# Substitutions in a minibinder against a DUF2274 protein

The binder covers an exposed strand and the neighbouring helices of its target, a DUF2274 domain-containing protein from Pseudomonadota. Structures and binding effects alike are computed here, not measured in a laboratory.

Target sequence: MVKLKLGPIEDDKPVKISVELSAAVHRDLTAYARIHASDTGLTHPMAIERLIGPMLERFMASDRGFRRG

Starting binder, 93 residues: SNKYYRITFEFRGLDDSPDFLRRLLNRLLARFESPDDAVRRFREAIASPKLIANLAAYLAAGGKKKLSPQSLAKLALEAFLVLGVMERRRRNQ

The two are predicted to dock like this:
């Protein structure tokens, strides 16, 4: 089973993006935050606004087609 | 109810150039079974008809339509989130 793992959050300059989420997407992302908290030993889930960037960075690092350019 | 949540998020290592964002969006869209599947999943996951229309037009142009960096980033983010929903449902079955 593949765990959804996020390493430590890096300290680089952030890029800020605003989006609107449906209730369904927000609910699923909130559920992901709870799983992440359980997997990483946090006492409470991180705010989803802080998780999206690292999750996307992990996709980019793991996707073979994206890495090859 | 049909409630929208506006969020602002930060992430690192993301280049906001149009070429980077287009590459990212195209790789995310490739994870769907087909262009029609991507549009259908967007309709199920979000309530923004404008964003769905932008996706459909982008796919009809073969991923080559010129879009603003903001539009590309929004599409990429929504595709990423929709894929997360799809992955969770697959694992629960």
């Amino acid at each position: 089973m593949v765990k959804l793992k996020l390493g430590p959050i890096e300290d680089d300059k952030p890029v800020k993006i605003s989006v609107e989420l449906s209730a369904a997407v927000h609910r699923d992302l909130t559920a992901y935050a709870r799983i992440h908290a359980s997997d990483t030993g946090l006492t409470h889930p991180m705010a989803i606004e802080r998780l999206i960037g690292p999750m996307l960075e992990r996709f980019m690092a793991s996707d073979r087609g994206f890495r090859r350019g | 109810s049909n409630k929208y949540y506006r969020i602002t998020f930060e992430f690192r290592g993301l280049d906001d150039s149009p070429d980077f964002l287009r590459r990212l969006l195209n790789r995310l869209l490739a994870r769907f079974e087909s262009p029609d599947d991507a549009v259908r999943r967007f309709r199920e996951a979000i309530a923004s008809p404008k964003l769905i229309a932008n996706l459909a037009a982008y796919l009809a142009a073969g991923g080559k339509k010129k879009l603003s960096p903001q539009s590309l980033a929004k599409l990429a983010l929504e595709a990423f989130l929709v894929l997360g929903v799809m992955e969770r449902r697959r694992r629960n079955q």

The binder's first strand pairs with target V15 to L21, its first helix lies against target F59, M60 and F66, and its fourth helix spans target strand and helices. Each variant is compared with the reference, the best design so far, and substitutions carry forward only when it wins. Residues belong to the binder unless introduced as the target's.

## F to Y at position 20, L to Y at position 24

Q: If built, would this variant beat the reference at binding?

A: Probably not; it is predicted to fall short. In the first helix, F20 and L24 both touch target M60 and F66. Tyrosine hydroxyls may suit this oily patch poorly, but the variant cannot be placed reliably, so its contacts are unknown.

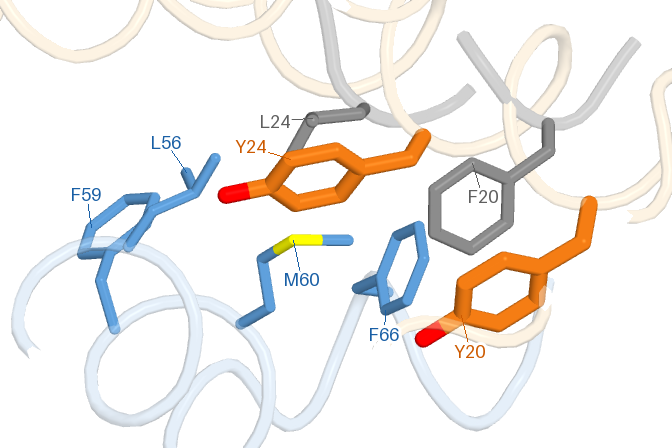
F to Y at position 20 and L to Y at position 24 (old gray, new orange), with target L56, F59, M60 and F66 (blue). Throughout, dashed lines are the polar contacts of just the one model drawn; the description keeps to bonds found in a majority of the models.

## G to R at position 13, R to I at position 31

Q: Could you help me understand the effect on target recognition?

A: Predicted recognition looks essentially the same. Of these loop residues, R13 only grazes target E57, while I31 still touches target F59 but loses the salt bridge to target D63, which seems dispensable.

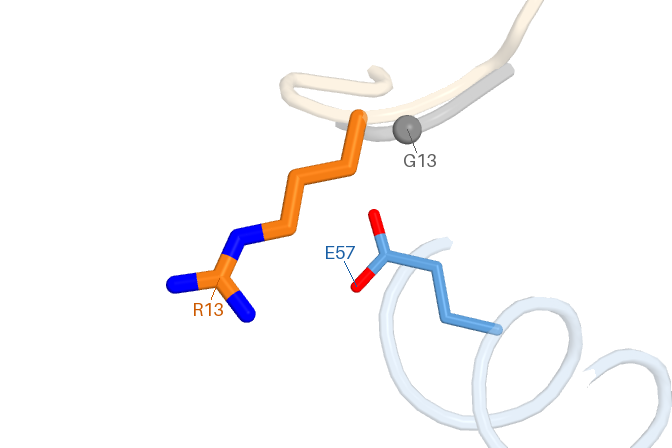
G to R at position 13, with target E57.

## Y to I at position 4, F to V at position 11

Q: How is binding affected?

A: Very positively, in the prediction, and this becomes the reference. I4 rests on target E20, which Y4 only brushed. V11 keeps its backbone bond to target V15 and trades contact with target I17 for target E57. Both new residues are beta-branched and may stabilise the pairing strand, though neither is tested alone.

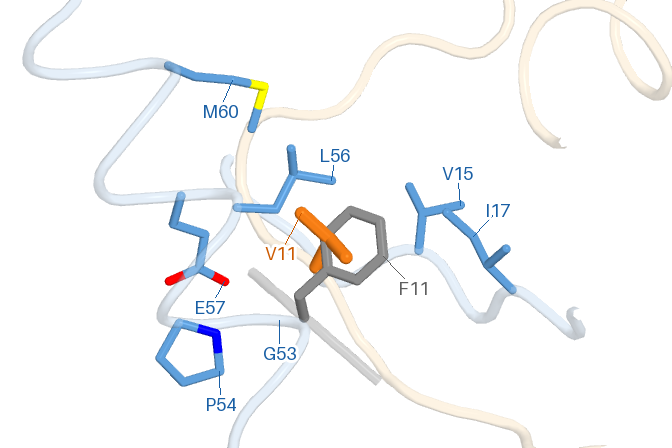
F to V at position 11, with target V15, I17, G53, L56 and E57.

## F to L at position 9, F to Q at position 80

Q: Does binding survive these substitutions intact?

A: No, predicted binding weakens sharply, and no reliable arrangement emerges. In the reference, strand residue F9 touches target I17, V19 and I52, and fourth-helix F80 covers target M55, L56 and F59. Burying polar glutamine there is plausibly costly, although L9 may contribute.

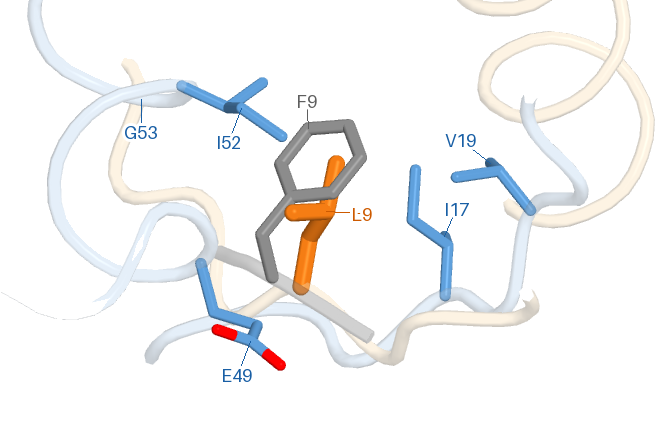
F to L at position 9, with target I17, V19 and I52.

## R to D at position 6, E to I at position 10

Q: Do these substitutions tend to improve or spoil binding?

A: They are predicted to spoil it. On the strand, D6 puts negative charge near target E20, and I10 keeps contact with target P14 but loses target K16. A poorer match of charges is a likely cause.

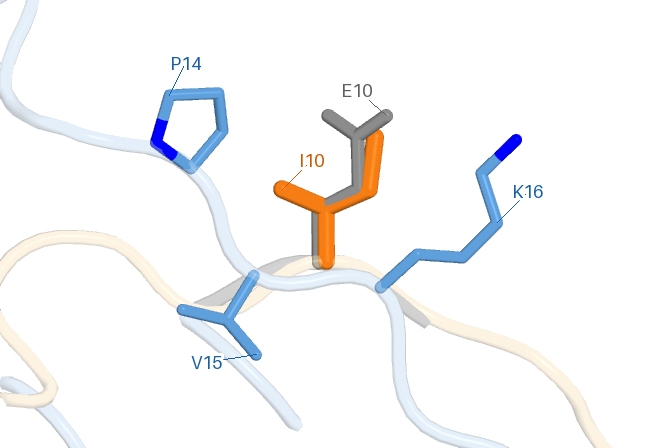
E to I at position 10, with target P14, V15 and K16.

## F to V at position 9, R to F at position 88

Q: Once built, would this variant outbind the reference?

A: Most likely, yes: predicted binding improves, and both substitutions carry forward. V9 touches less than F9 but retains its backbone bond to target I17 and contact with target I52. In the fourth helix, R88 touched target I35; F88 adds target D28, A31 and Y32. Broader packing, valine's strand preference or both could be responsible.

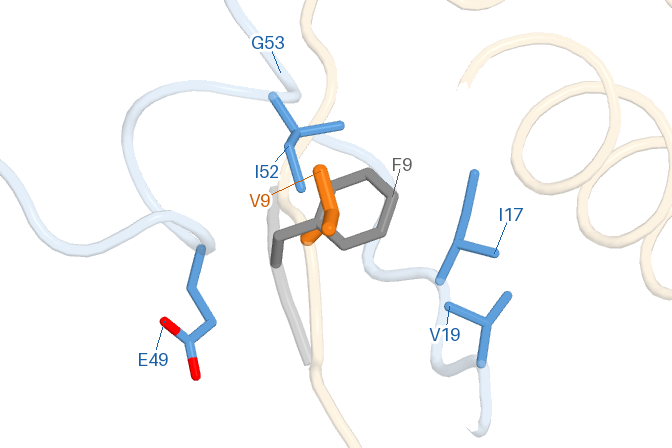
F to V at position 9, with target I17, V19 and I52.

## R to K at position 12, F to S at position 20

Q: What happens to recognition of the target?

A: It looks essentially unchanged in the prediction. K12 holds target E57 but lets go of target D12 and P14, and S20 leaves target M60 and F66. A ring at position 20 thus appears optional.

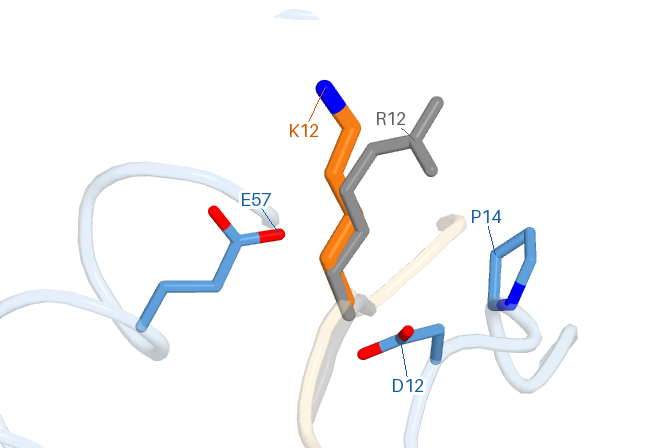
R to K at position 12, with target D12, P14 and E57.

## R to K at position 27, E to D at position 78

Q: How do these substitutions affect binding?

A: Hardly at all, as modelled. Both conserve charge: first-helix K27 preserves the salt bridge to target D63, and fourth-helix D78, like E78, merely skims target V19.

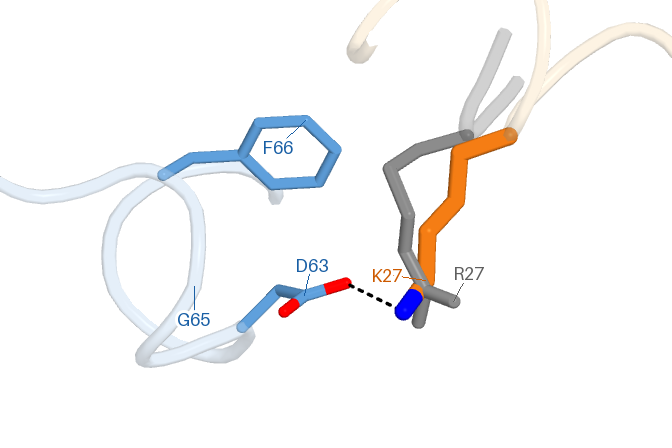
R to K at position 27, with target D63, G65 and F66.

## F to V at position 80, L to I at position 81

Q: Does binding come through intact?

A: Yes, and it is predicted to improve, making this the reference. V80 keeps target M55 and L56 but loses target F59, which R27 and R31 now touch. I81 adds target L21 to target L29 and I52. Isoleucine may fit this hydrophobic site better, but the two effects cannot be separated.

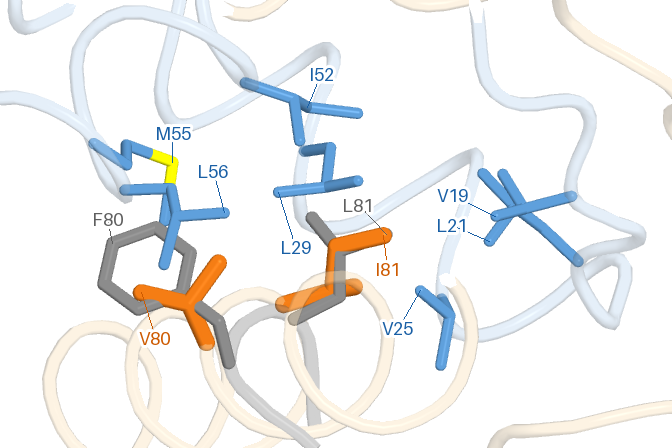
F to V at position 80 and L to I at position 81, with target L21, L29, I52, M55 and L56.

## I to G at position 46, V to F at position 80

Q: Could you tell me whether this pair improves or spoils binding?

A: It is expected to improve it, and both substitutions are kept. Loop residue I46 scarcely reached target E20, whereas G46 hydrogen-bonds through its backbone to target S22. The restored F80 regains target F59. Loop flexibility and fuller packing may both help.

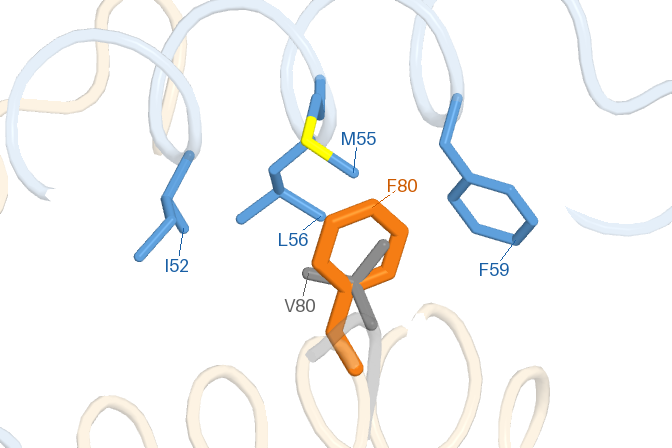
V to F at position 80, with target M55, L56 and F59.

## R to V at position 6, E to R at position 10

Q: Would this variant, if made, bind better than the reference?

A: Probably not; they are predicted to be even. V6 gives up a salt bridge to target E20, and R10 brings positive charge beside target K16. The contacts do not explain why this is tolerated.

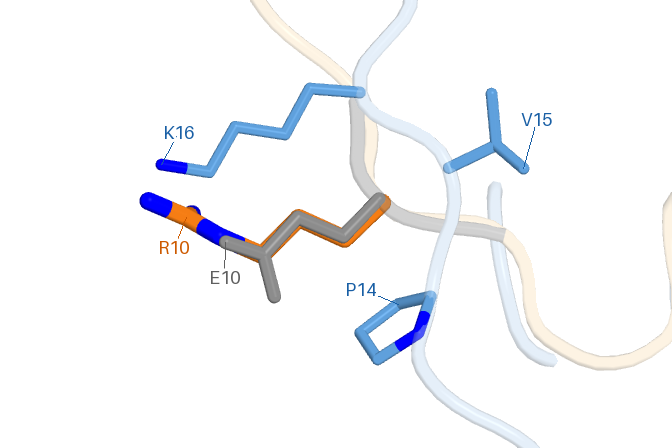
E to R at position 10, with target P14, V15 and K16.

## G to A at position 13, K to V at position 74

Q: Can you explain the effect on recognition?

A: Computed recognition stays about level. A13 loses a backbone hydrogen bond to target D12, and fourth-helix V74 loses a salt bridge to target E20. That glutamate still has R6 and K50 as partners, perhaps cushioning the loss.

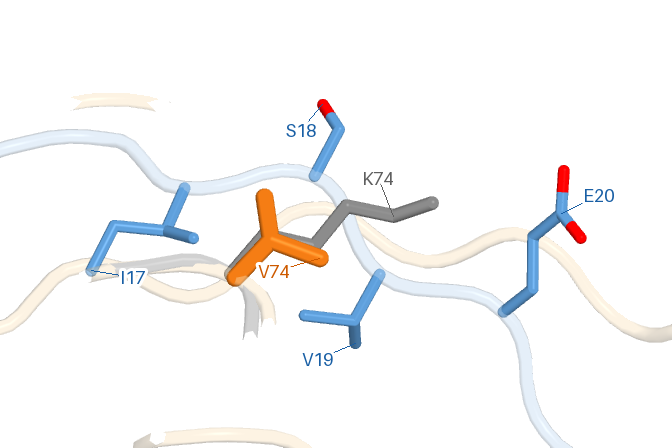
K to V at position 74, with target I17, S18, V19 and E20.

## S to R at position 48, A to V at position 76

Q: How is binding affected here?

A: It isn't, really, in the prediction. Loop residue S48 grazed target S22; R48 lies along target E20 to S22 and forms a salt bridge with that glutamate. K50 loses its own bridge there, suggesting an even exchange. V76 hardly reaches target L56.

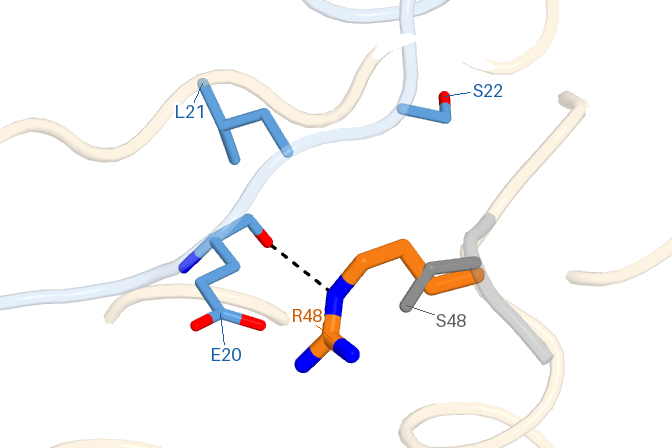
S to R at position 48, with target E20, L21 and S22.

## I to L at position 7, L to F at position 77

Q: Does binding survive this pair intact?

A: No, it is predicted to weaken greatly. L7 keeps its backbone bond to target V19 but stops packing against it. Fourth-helix L77 sat on target I17 and V19; F77 also reaches target L56. The ring may crowd the interface, and losing a beta-branched strand residue may add to the cost.

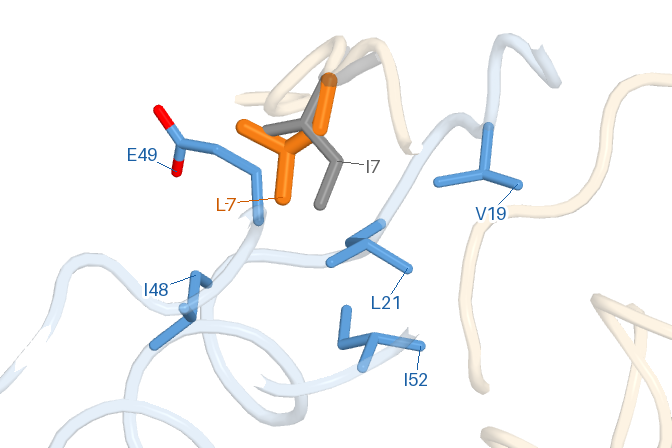
I to L at position 7, with target V19, L21, I48 and E49.

## K to R at position 3, L to Y at position 77

Q: Would these substitutions improve binding or spoil it?

A: They are expected to spoil it badly. R3 keeps the backbone bond to target A23, so suspicion falls on Y77, which trades target V19 for target L56. V11 loses that same leucine, as though displaced by the ring.

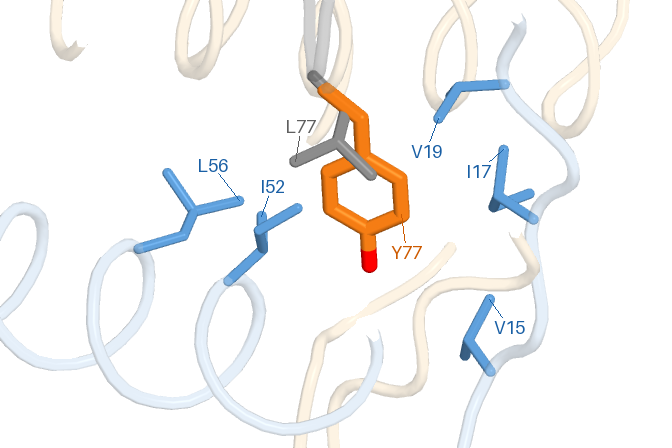
L to Y at position 77, with target I17, V19 and L56.

## L to W at position 77, F to V at position 80

Q: Assuming it were built, would this variant beat the reference?

A: Probably not; its modelled binding falls short. W77 leaves target V19 for target I52 and L56, and V80 loses target F59. The setback is milder than with F77 or Y77, possibly because the smaller V80 makes room.

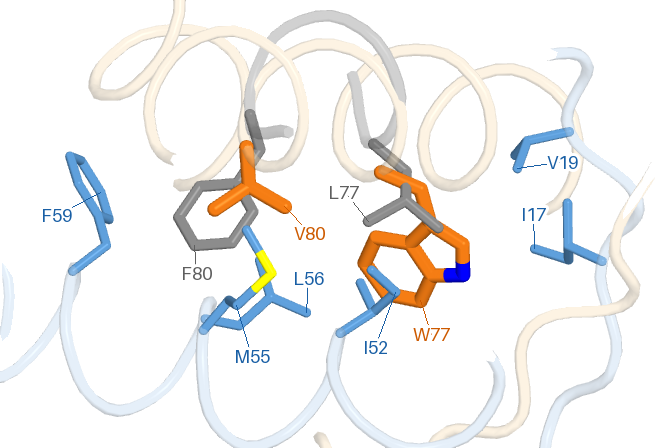
L to W at position 77 and F to V at position 80, with target I17, V19, I52, L56 and F59.

## D to M at position 16, K to Q at position 74

Q: How well does this variant recognise the target?

A: About as well as the reference, by prediction. M16 gains a loop contact with target V15. Q74 swaps the salt bridge to target E20 for contact with target I17 and a hydrogen bond to the backbone of target S18. These changes may cancel.

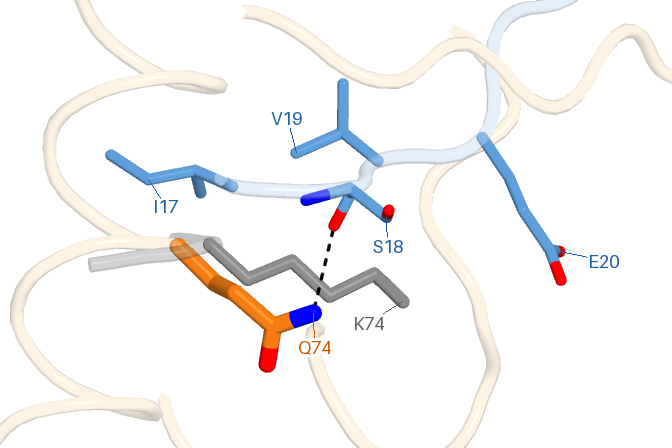
K to Q at position 74, with target I17, S18 and E20.

## L to F at position 77, E to W at position 78

Q: How does binding respond?

A: Very negatively, as computed. F77 adds target I52 to target I17 and V19, while W78 stays on target V19 but loses a hydrogen bond to the backbone of target E20. Every variant with a ring at position 77 fares worse, suggesting a size limit, though each carries a second substitution.

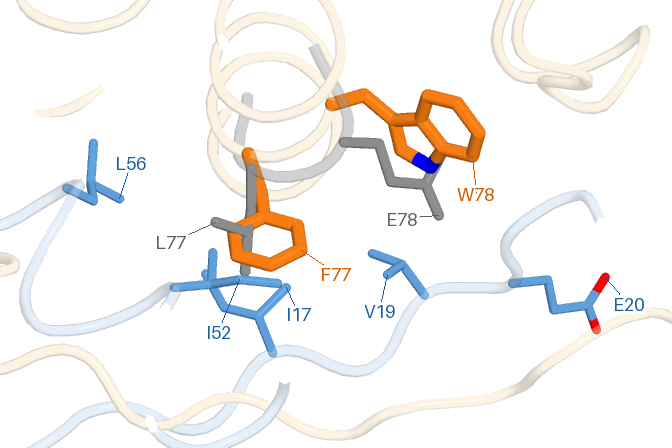
L to F at position 77 and E to W at position 78, with target I17, V19, E20 and I52.

## I to T at position 52, E to M at position 78

Q: Is binding preserved?

A: Yes, it is predicted to stay intact, without improving. Binder position 52, in the third helix, makes no lasting target contact either way. M78 exchanges the hydrogen bond to target E20 for contact with target L21, apparently a fair trade.

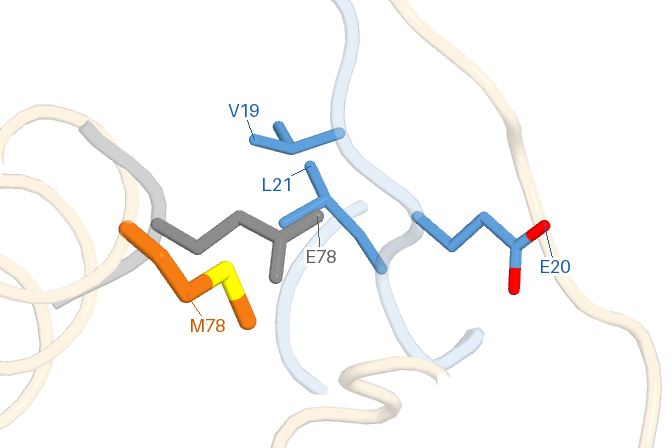
E to M at position 78, with target V19, E20 and L21.

## What this target wants from a binder

The best design is the reference established by I to G at position 46 and V to F at position 80. It differs from the start by I4, V9, V11, G46, I81 and F88, and is predicted to bind far better.

Final sequence: SNKIYRITVEVRGLDDSPDFLRRLLNRLLARFESPDDAVRRFREAGASPKLIANLAAYLAAGGKKKLSPQSLAKLALEAFIVLGVMEFRRRNQ

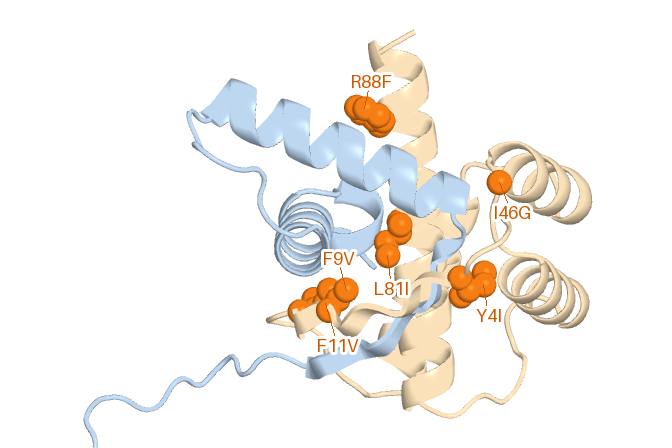
The final complex, with the target pale blue, the binder pale orange and side chains that differ from the start as orange spheres.

The predictions favor a strand that pairs with the target's backbone through positions 5, 7, 9 and 11, with beta-branched side chains at 4, 7, 9 and 11. They favor a hydrophobic fourth helix: leucine at 77 against target I17 and V19, isoleucine at 81, and phenylalanine at 80 and 88 against the target's helices. L24 covers target F59, M60 and F66, and G46 bonds to target S22. Because substitutions come in pairs, these individual preferences are inferences.

Several salt bridges appear expendable, and extra contacts alone promise no gain. The predictions argue against rings at position 77 and, more tentatively, against glutamine at 80, tyrosine at 24 and an acidic residue at 6 beside target E20.